# Interface mutations in a minibinder against a bacterial helix-turn-helix regulator

The surface covered by the binder was a largely helical face of a bacterial helix-turn-helix transcriptional regulator. An exposed phenylalanine, a proline and several small side chains formed its centre, and arginines lined its rim.

Target sequence: MVATEERAHGRAVTEVFELLGKRWQLRIIWELRTGAATFRELQQRCDGVSPSVLAARLQELRDAAIIEHDDGYRLTAAGDDLLTVYQPISDWTRKWRSPEP

Starting minibinder, 79 residues: MSLRDHIRAAVEARARQYDLDPRDVDWVVDWNLRVLDRVRRRAGLGLSSASRRRYAERLAAILFDYDDDDEEELVALLA

Here is the predicted structure of the unmutated complex.
Amino acid sequence: MVATEERAHGRAVTEVFELLGKRWQLRIIWELRTGAATFRELQQRCDGVSPSVLAARLQELRDAAIIEHDDGYRLTAAGDDLLTVYQPISDWTRKWRSPEP
Amino acid sequence: MSLRDHIRAAVEARARQYDLDPRDVDWVVDWNLRVLDRVRRRAGLGLSSASRRRYAERLAAILFDYDDDDEEELVALLA
């Protein structure tokens, strides 16, 4: 039975949802899709989020290796891969919320 | 120690942890001072030197845990 490996994978998926479910995390990743941004540029792109909150969220994404900071913030390869899930989620959301004509 | 000095100390301690550009430190300090002033007015707290000092000491420790959407919770914490 492969239940142990599947449980470990399920916990890893849960951890990812907990990380990305914090306010601003998915938004930060989205706003970096077009290239690197400075701290102030990200703050502005994220609707004026508190800089203190932004700093904490960026550190969490750096700790998870989703972004890196090298003369600006940018997505890592893992962060770029994560962007690929945004369209399926967007499509699902549109169908879920679509009013019936 | 003034409210600004407390906020600056907290920001500077976190600036090294969060790899913040030193040029952004004053901006972050100013932002947090504006938030705290808004929260203080909403909480109805006095402007006395003792009140401001008590504020600064309590708030510097939690500054980076604050979320903008939680201003009502922050007002309650300070009251």

All structures and effects on binding described here were computed rather than measured, and are best read as plausible estimates.

Helix 2 of the starting binder lay across target F39, R40, Q43 and S50 to S52. Helix 1 met target A55, A56 and Q59, helix 3 reached target S52, and the acidic loop that followed approached target R23 and S50. Each round introduced one or more mutations into the current lead, meaning the best design up to that point.

## Helix 2 and its flanking contacts

Round 1 tested D19Y/W27E/D69Y. Binder D19 had grazed target R62 and H69, W27 had rested against target F39, R40, Q43 and P51, and D69 had formed a salt bridge with target R23. With these mutations, engagement with the target was predicted to be impaired. The variant could not be placed reliably. Losing the broad tryptophan ring was a plausible cause, although its effect was not isolated.

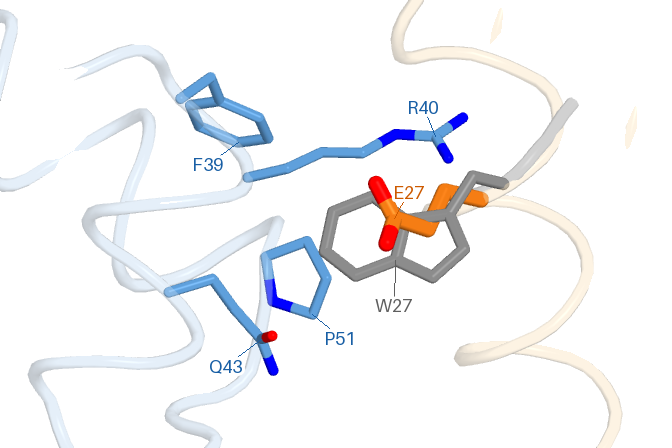
W27E overlaid on the earlier pose, with the old side chain gray, the new one orange, and target F39, R40, Q43 and P51 blue. Here and below, any dashes link polar atoms that lie close in one sampled model; some don't hold up in repeat predictions, and the text doesn't count them.

Round 2 introduced L20E at a loop leucine that lay against target F39. The mutant was classified computationally as affinity-reducing. No dependable binding mode emerged, and a carboxylate was probably a poor substitute for a nonpolar side chain beside an aromatic ring.

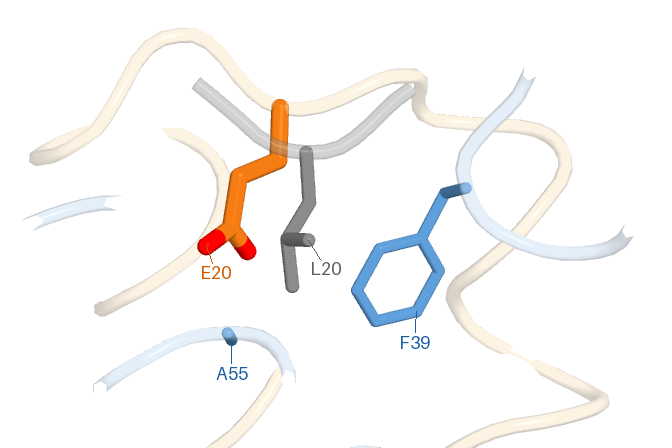
L20E overlaid on the earlier pose, beside target F39 and A55.

Round 3 made Q17M in helix 1, where the glutamine only brushed target Q59. In this case, the binder was predicted to bind about as well as before, and the mutation was not kept. The methionine found no stable partner, suggesting a peripheral position. The salt bridge from binder D69 to target R23 disappeared at no evident cost.

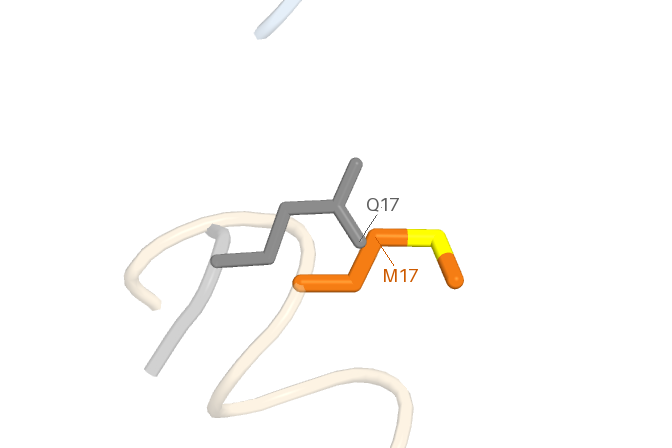
Q17M, with no target residue near enough to be drawn.

Round 4 applied W31Q to the helix 2 tryptophan covering target S50 and P51. The mutation appeared to impair modelled binding. The complex was left poorly defined, perhaps because glutamine lacks the broad, flat face that an indole presents to proline.

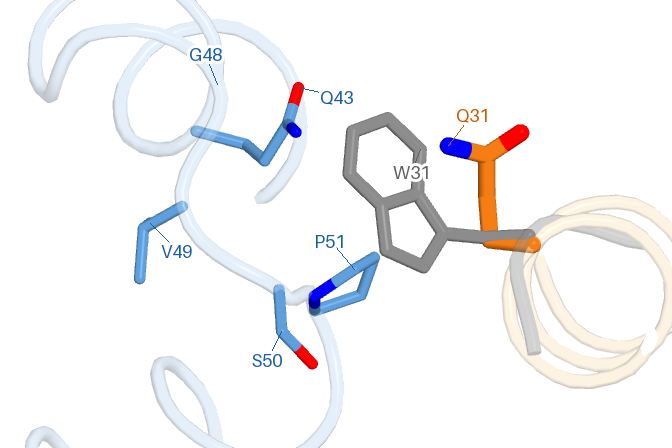
W31Q overlaid on the earlier pose, near target Q43, S50 and P51.

Round 5 combined L20F/D24S/D68Y. Binder L20 and D24 had both touched target F39, D24 had paired with target R40, and D68 had hydrogen-bonded to the backbone of target S50. When these mutations were made, predicted binding went down. No trustworthy pose was obtained. Removing the charge facing target R40 may have contributed, but so may either new ring.

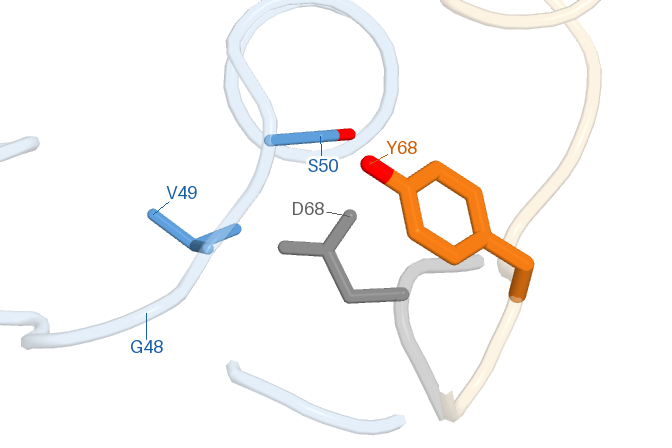
D68Y beside target G48, V49 and S50.

Round 6 tested W31M, again replacing the ring over target S50 and P51. Its net effect was to reduce predicted binding, and the binder's placement became uncertain. Since both glutamine and methionine fell short, the site probably depended on the size and shape of tryptophan as well as its hydrophobicity.

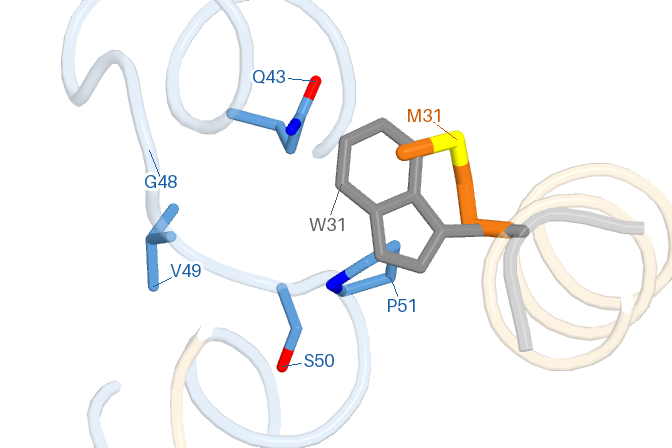
W31M near target Q43, S50 and P51.

Round 7 introduced D24F in helix 2, where the aspartate contacted target F39 and formed a salt bridge with target R40. On taking up this mutation, the binder was expected to engage the target less well. No reliable complex resulted. Phenylalanine cannot pair with the arginine's charge and may also have crowded the site.

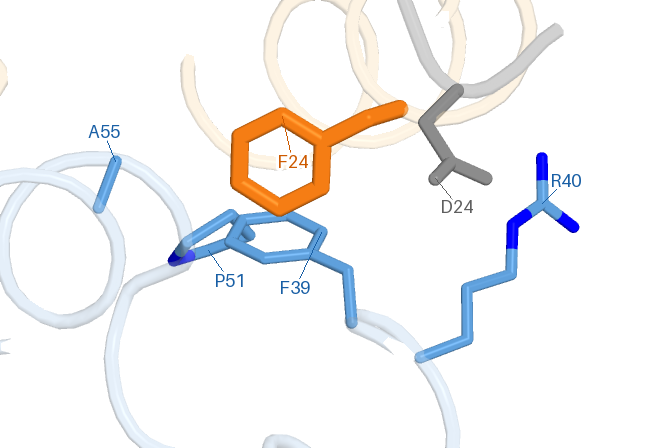
D24F overlaid on the earlier pose, with target F39, R40, P51 and A55.

Round 8 examined Y18F/L20E/D24E. Binder Y18 had lain along target A55, A56 and Q59, while L20 and D24 met target F39 and D24 also paired with target R40. The predicted classification was affinity-reducing, and the new contacts could not be assigned. L20E had been unfavorable alone and might have sufficed here, so the two conservative mutations could not be judged.

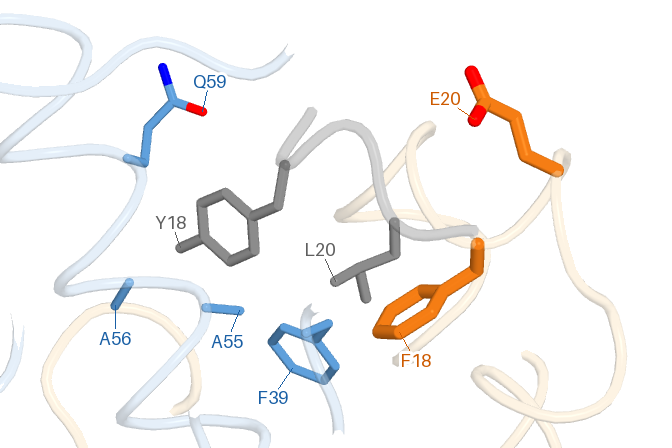
Y18F/L20E overlaid on the earlier pose, with target F39, A55, A56 and Q59.

## The binder loops and the central patch

Round 9 made D68L in the loop after helix 3, where the aspartate touched target S50 and hydrogen-bonded to its backbone. Here the binder ended up with better predicted binding, and this variant became the current lead. The leucine made no persistent target contact, but neighboring binder D67 gained a hydrogen bond to target W24. The benefit was therefore probably indirect, perhaps through resettling of a loop crowded with negative charge.

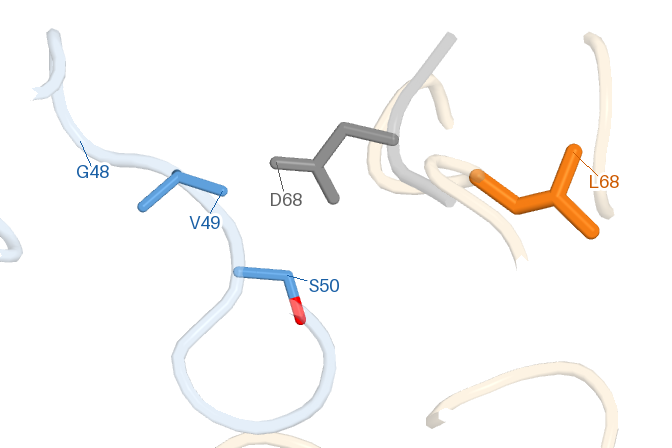
D68L beside target G48, V49 and S50.

Round 10 added L20M/D21S/W31D to the D68L design. Binder L20 had contacted target F39 and A55, D21 had skimmed target H69, and W31 had covered target S50 and P51. The combination appeared to impair computed binding severely and gave no credible pose. A small, charged residue at binder position 31 was the likeliest cause given the earlier replacements there, although the other mutations could have contributed.

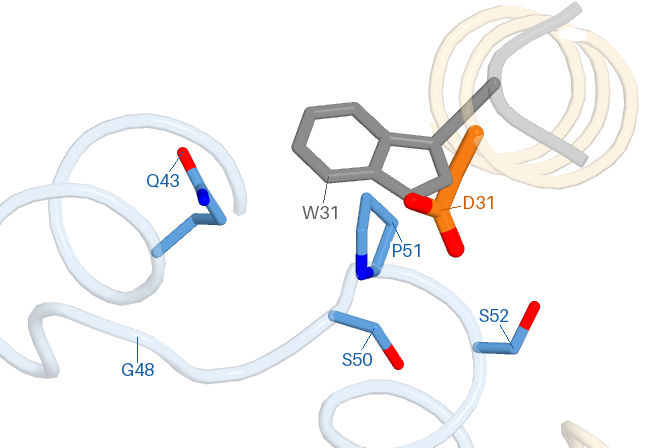
W31D near target Q43, S50, P51 and S52.

Round 11 tested D19G/W27F/L63K. In the current lead, D19 formed a salt bridge with target R62 and a backbone hydrogen bond to target H69, W27 lay on target F39, R40, Q43 and P51, and L63 grazed target S50, S52 and V53. With these mutations made, predicted binding fell. F27 and K63 kept their predecessors' contacts, whereas G19 only brushed target Q59 and R62. Binder R23 gained a salt bridge to target D71, but binder Y18 and L20 left target A55. A looser loop, a smaller ring or the added charge could each have been responsible.

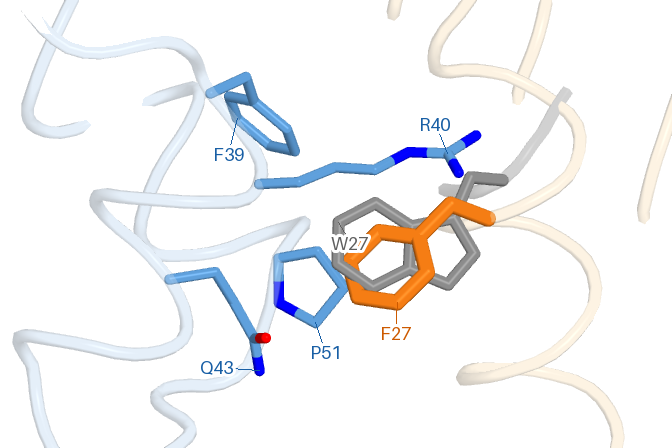
W27F against target F39, R40, Q43 and P51.

Round 12 introduced N32D at the helix 2 asparagine that hydrogen-bonded to target S52. In essence, the mutation reduced expected binding. The aspartate scarcely reached the serine, and packing was lost between binder L20 and target A55 and between binder V28 and target F39, although binder R23 gained a backbone hydrogen bond to target R40. The site seemed to prefer a neutral amide, which can donate a hydrogen bond.

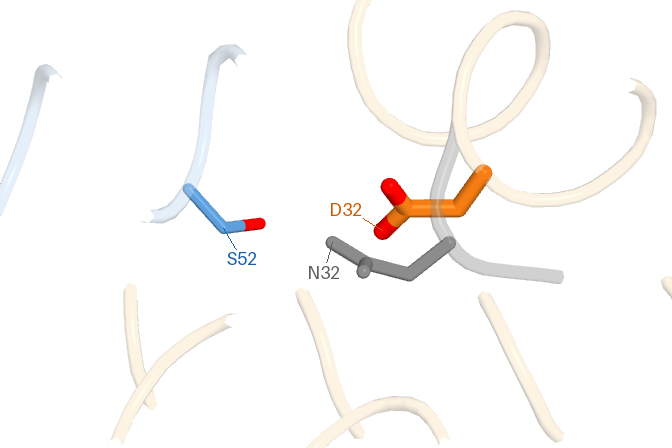
N32D beside target S52.

Round 13 combined I62L/D67G/D69E. Binder I62 and D69 had no stable target contacts in the current lead, while D67 paired with target R23 and hydrogen-bonded to target W24. With this set, engagement was predicted to be enhanced, and all three mutations were carried forward alongside D68L. L62 still had no partner and G67 only grazed target V53 and R57, but E69 hydrogen-bonded to target W24 and lay against both it and V53. Binder L63 settled onto target S52, while binder L20 and V28 lost some packing. Glycine may have let the loop turn so that the longer glutamate could reach, but no mutation was tested alone.

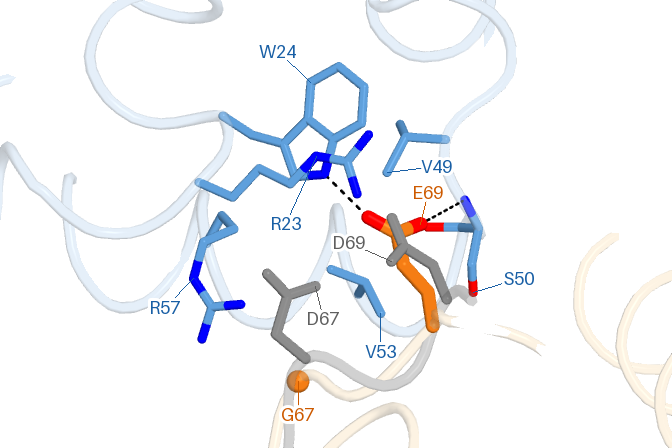
D67G/D69E near target R23, W24, V53 and R57, with the old binder overlaid on the new pose.

Round 14 made L20D at the leucine resting on target F39. The mutant was classed as strongly affinity-reducing in the prediction. The aspartate instead formed a salt bridge with target R62 and touched target H69. Binder Q17 gained contact with target A55, but binder Y18 lost target A56 and Q59. The new ion pair apparently did not repay the lost nonpolar packing, consistent with L20E.

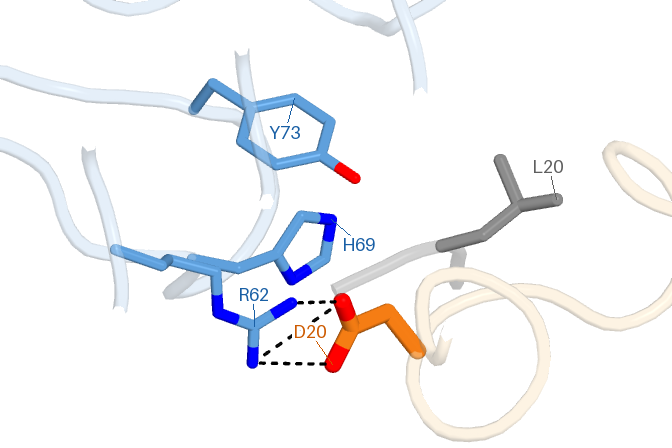
L20D near target R62, H69 and Y73, with the old binder overlaid on the new pose.

Round 15 examined Q17L/W31V/E69P. Binder Q17 had brushed target Q59, W31 had covered target Q43, S50 and P51, and E69 had engaged target W24 and V53. As for this variant, predicted binding ended up far worse, with no well-defined complex. Both the central indole and the loop's hydrogen-bonding glutamate were removed, and either loss might have explained the result.

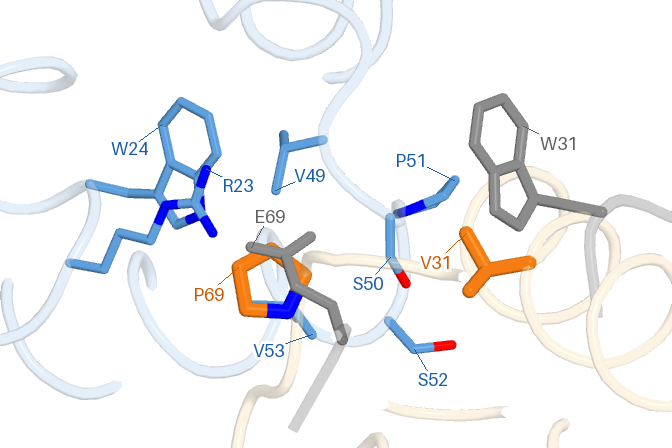
W31V/E69P overlaid on the earlier pose, near target R23, W24, S50, P51 and V53.

## The target helix from S52 to R62

Round 16 tested L63I in helix 3, where the leucine sat against target S52 and V53. The mutation appeared to weaken modelled binding greatly. Isoleucine kept the contact with the serine but not the valine. Branching closer to the backbone probably altered its reach and may have suited the helix less well.

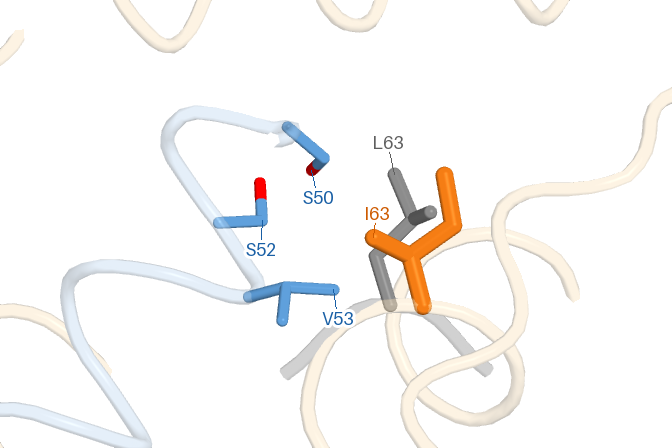
L63I beside target S50, S52 and V53.

Round 17 introduced D19N at the loop aspartate that paired with target R62 and hydrogen-bonded to target H69. Once this mutation was made, predicted binding went up, and the variant became the current lead. The asparagine lay against target Q59 and hydrogen-bonded to it, while its backbone bonded to target R62. These contacts apparently outweighed the lost salt bridge, along with the lost contacts of binder Y18 with target A55 and binder R23 with target R40.

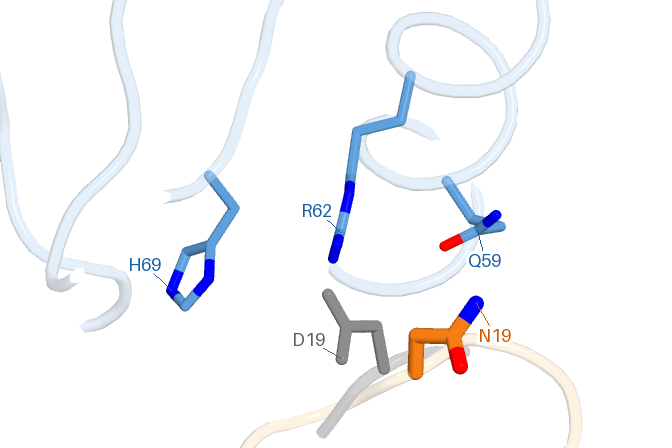
D19N with target Q59, R62 and H69.

Round 18 applied F64M to the helix 3 phenylalanine covering target S52 and A55. Its overall effect was a large reduction in predicted binding. Methionine retained only the serine contact, and binder W31 lost target Q43, although binder L20 and V28 gained packing. A rigid ring probably covered these small target residues better than a flexible chain.

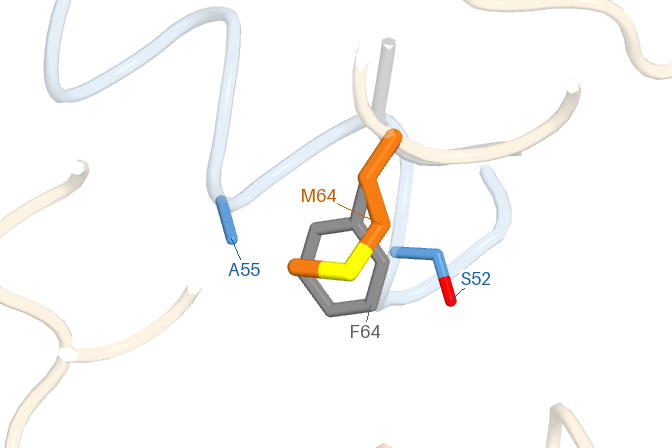
F64M beside target S52 and A55.

Round 19 made F64Y at the same ring over target S52 and A55. With tyrosine there, engagement was expected to be greatly impaired. The new ring also lost target A55, and binder N19 lost its packing against target Q59 and its backbone bond to target R62, despite added packing by binder Y18 and V28. The hydroxyl may have lacked room or a polar partner, shifting the interface.

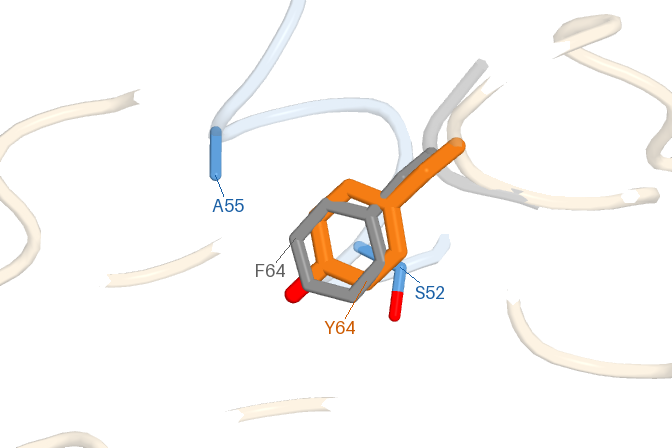
F64Y beside target S52 and A55.

## The interface as a whole

The best design overall arose in round 17 and carried D19N/I62L/D67G/D68L/D69E. It was predicted to bind far better than the starting design, and its interface was modelled with confidence.

Final sequence: MSLRDHIRAAVEARARQYNLDPRDVDWVVDWNLRVLDRVRRRAGLGLSSASRRRYAERLAALLFDYGLEDEEELVALLA

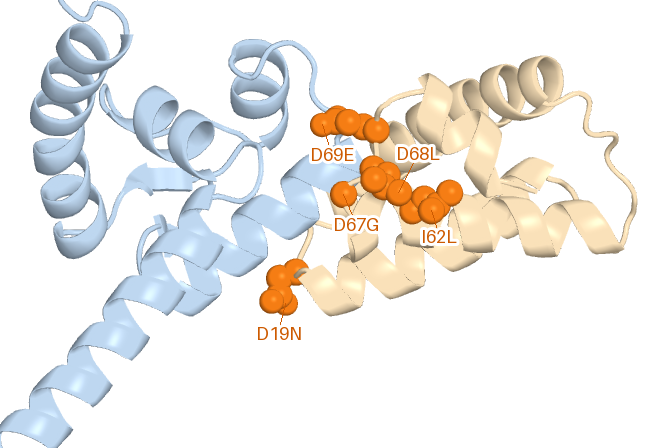
The final complex, with the target pale blue, the binder pale orange, and side chains that differ from the start shown as orange spheres.

The predictions favored an aromatic and aliphatic centre on the binder: W31 over target Q43, S50 and P51, L20 on target F39, L63 at target S52, and F64 across target S52 and A55. Binder W27, against target F39, R40, Q43 and P51, and binder Y18, on target A56 and Q59, also belonged to this surface, though neither was mutated alone.

Around that centre, the predictions favored well-placed polar groups: an acid at binder position 24 facing target R40, and neutral amides at positions 32 and 19 for target S52 and Q59, respectively. They also preferred a less acidic loop after helix 3, with L68 and, as part of a combined change, G67 and an E69 that reached target R23, W24, S50 and V53.

The changes to avoid, on these predictions, were acids at binder position 20, smaller side chains at 31, phenylalanine at 24, methionine at 64, and even the close substitutions N32D, L63I and F64Y. Despite the target's arginine-rich rim, negative charge was favored only at particular sites, and not at the expense of nonpolar packing.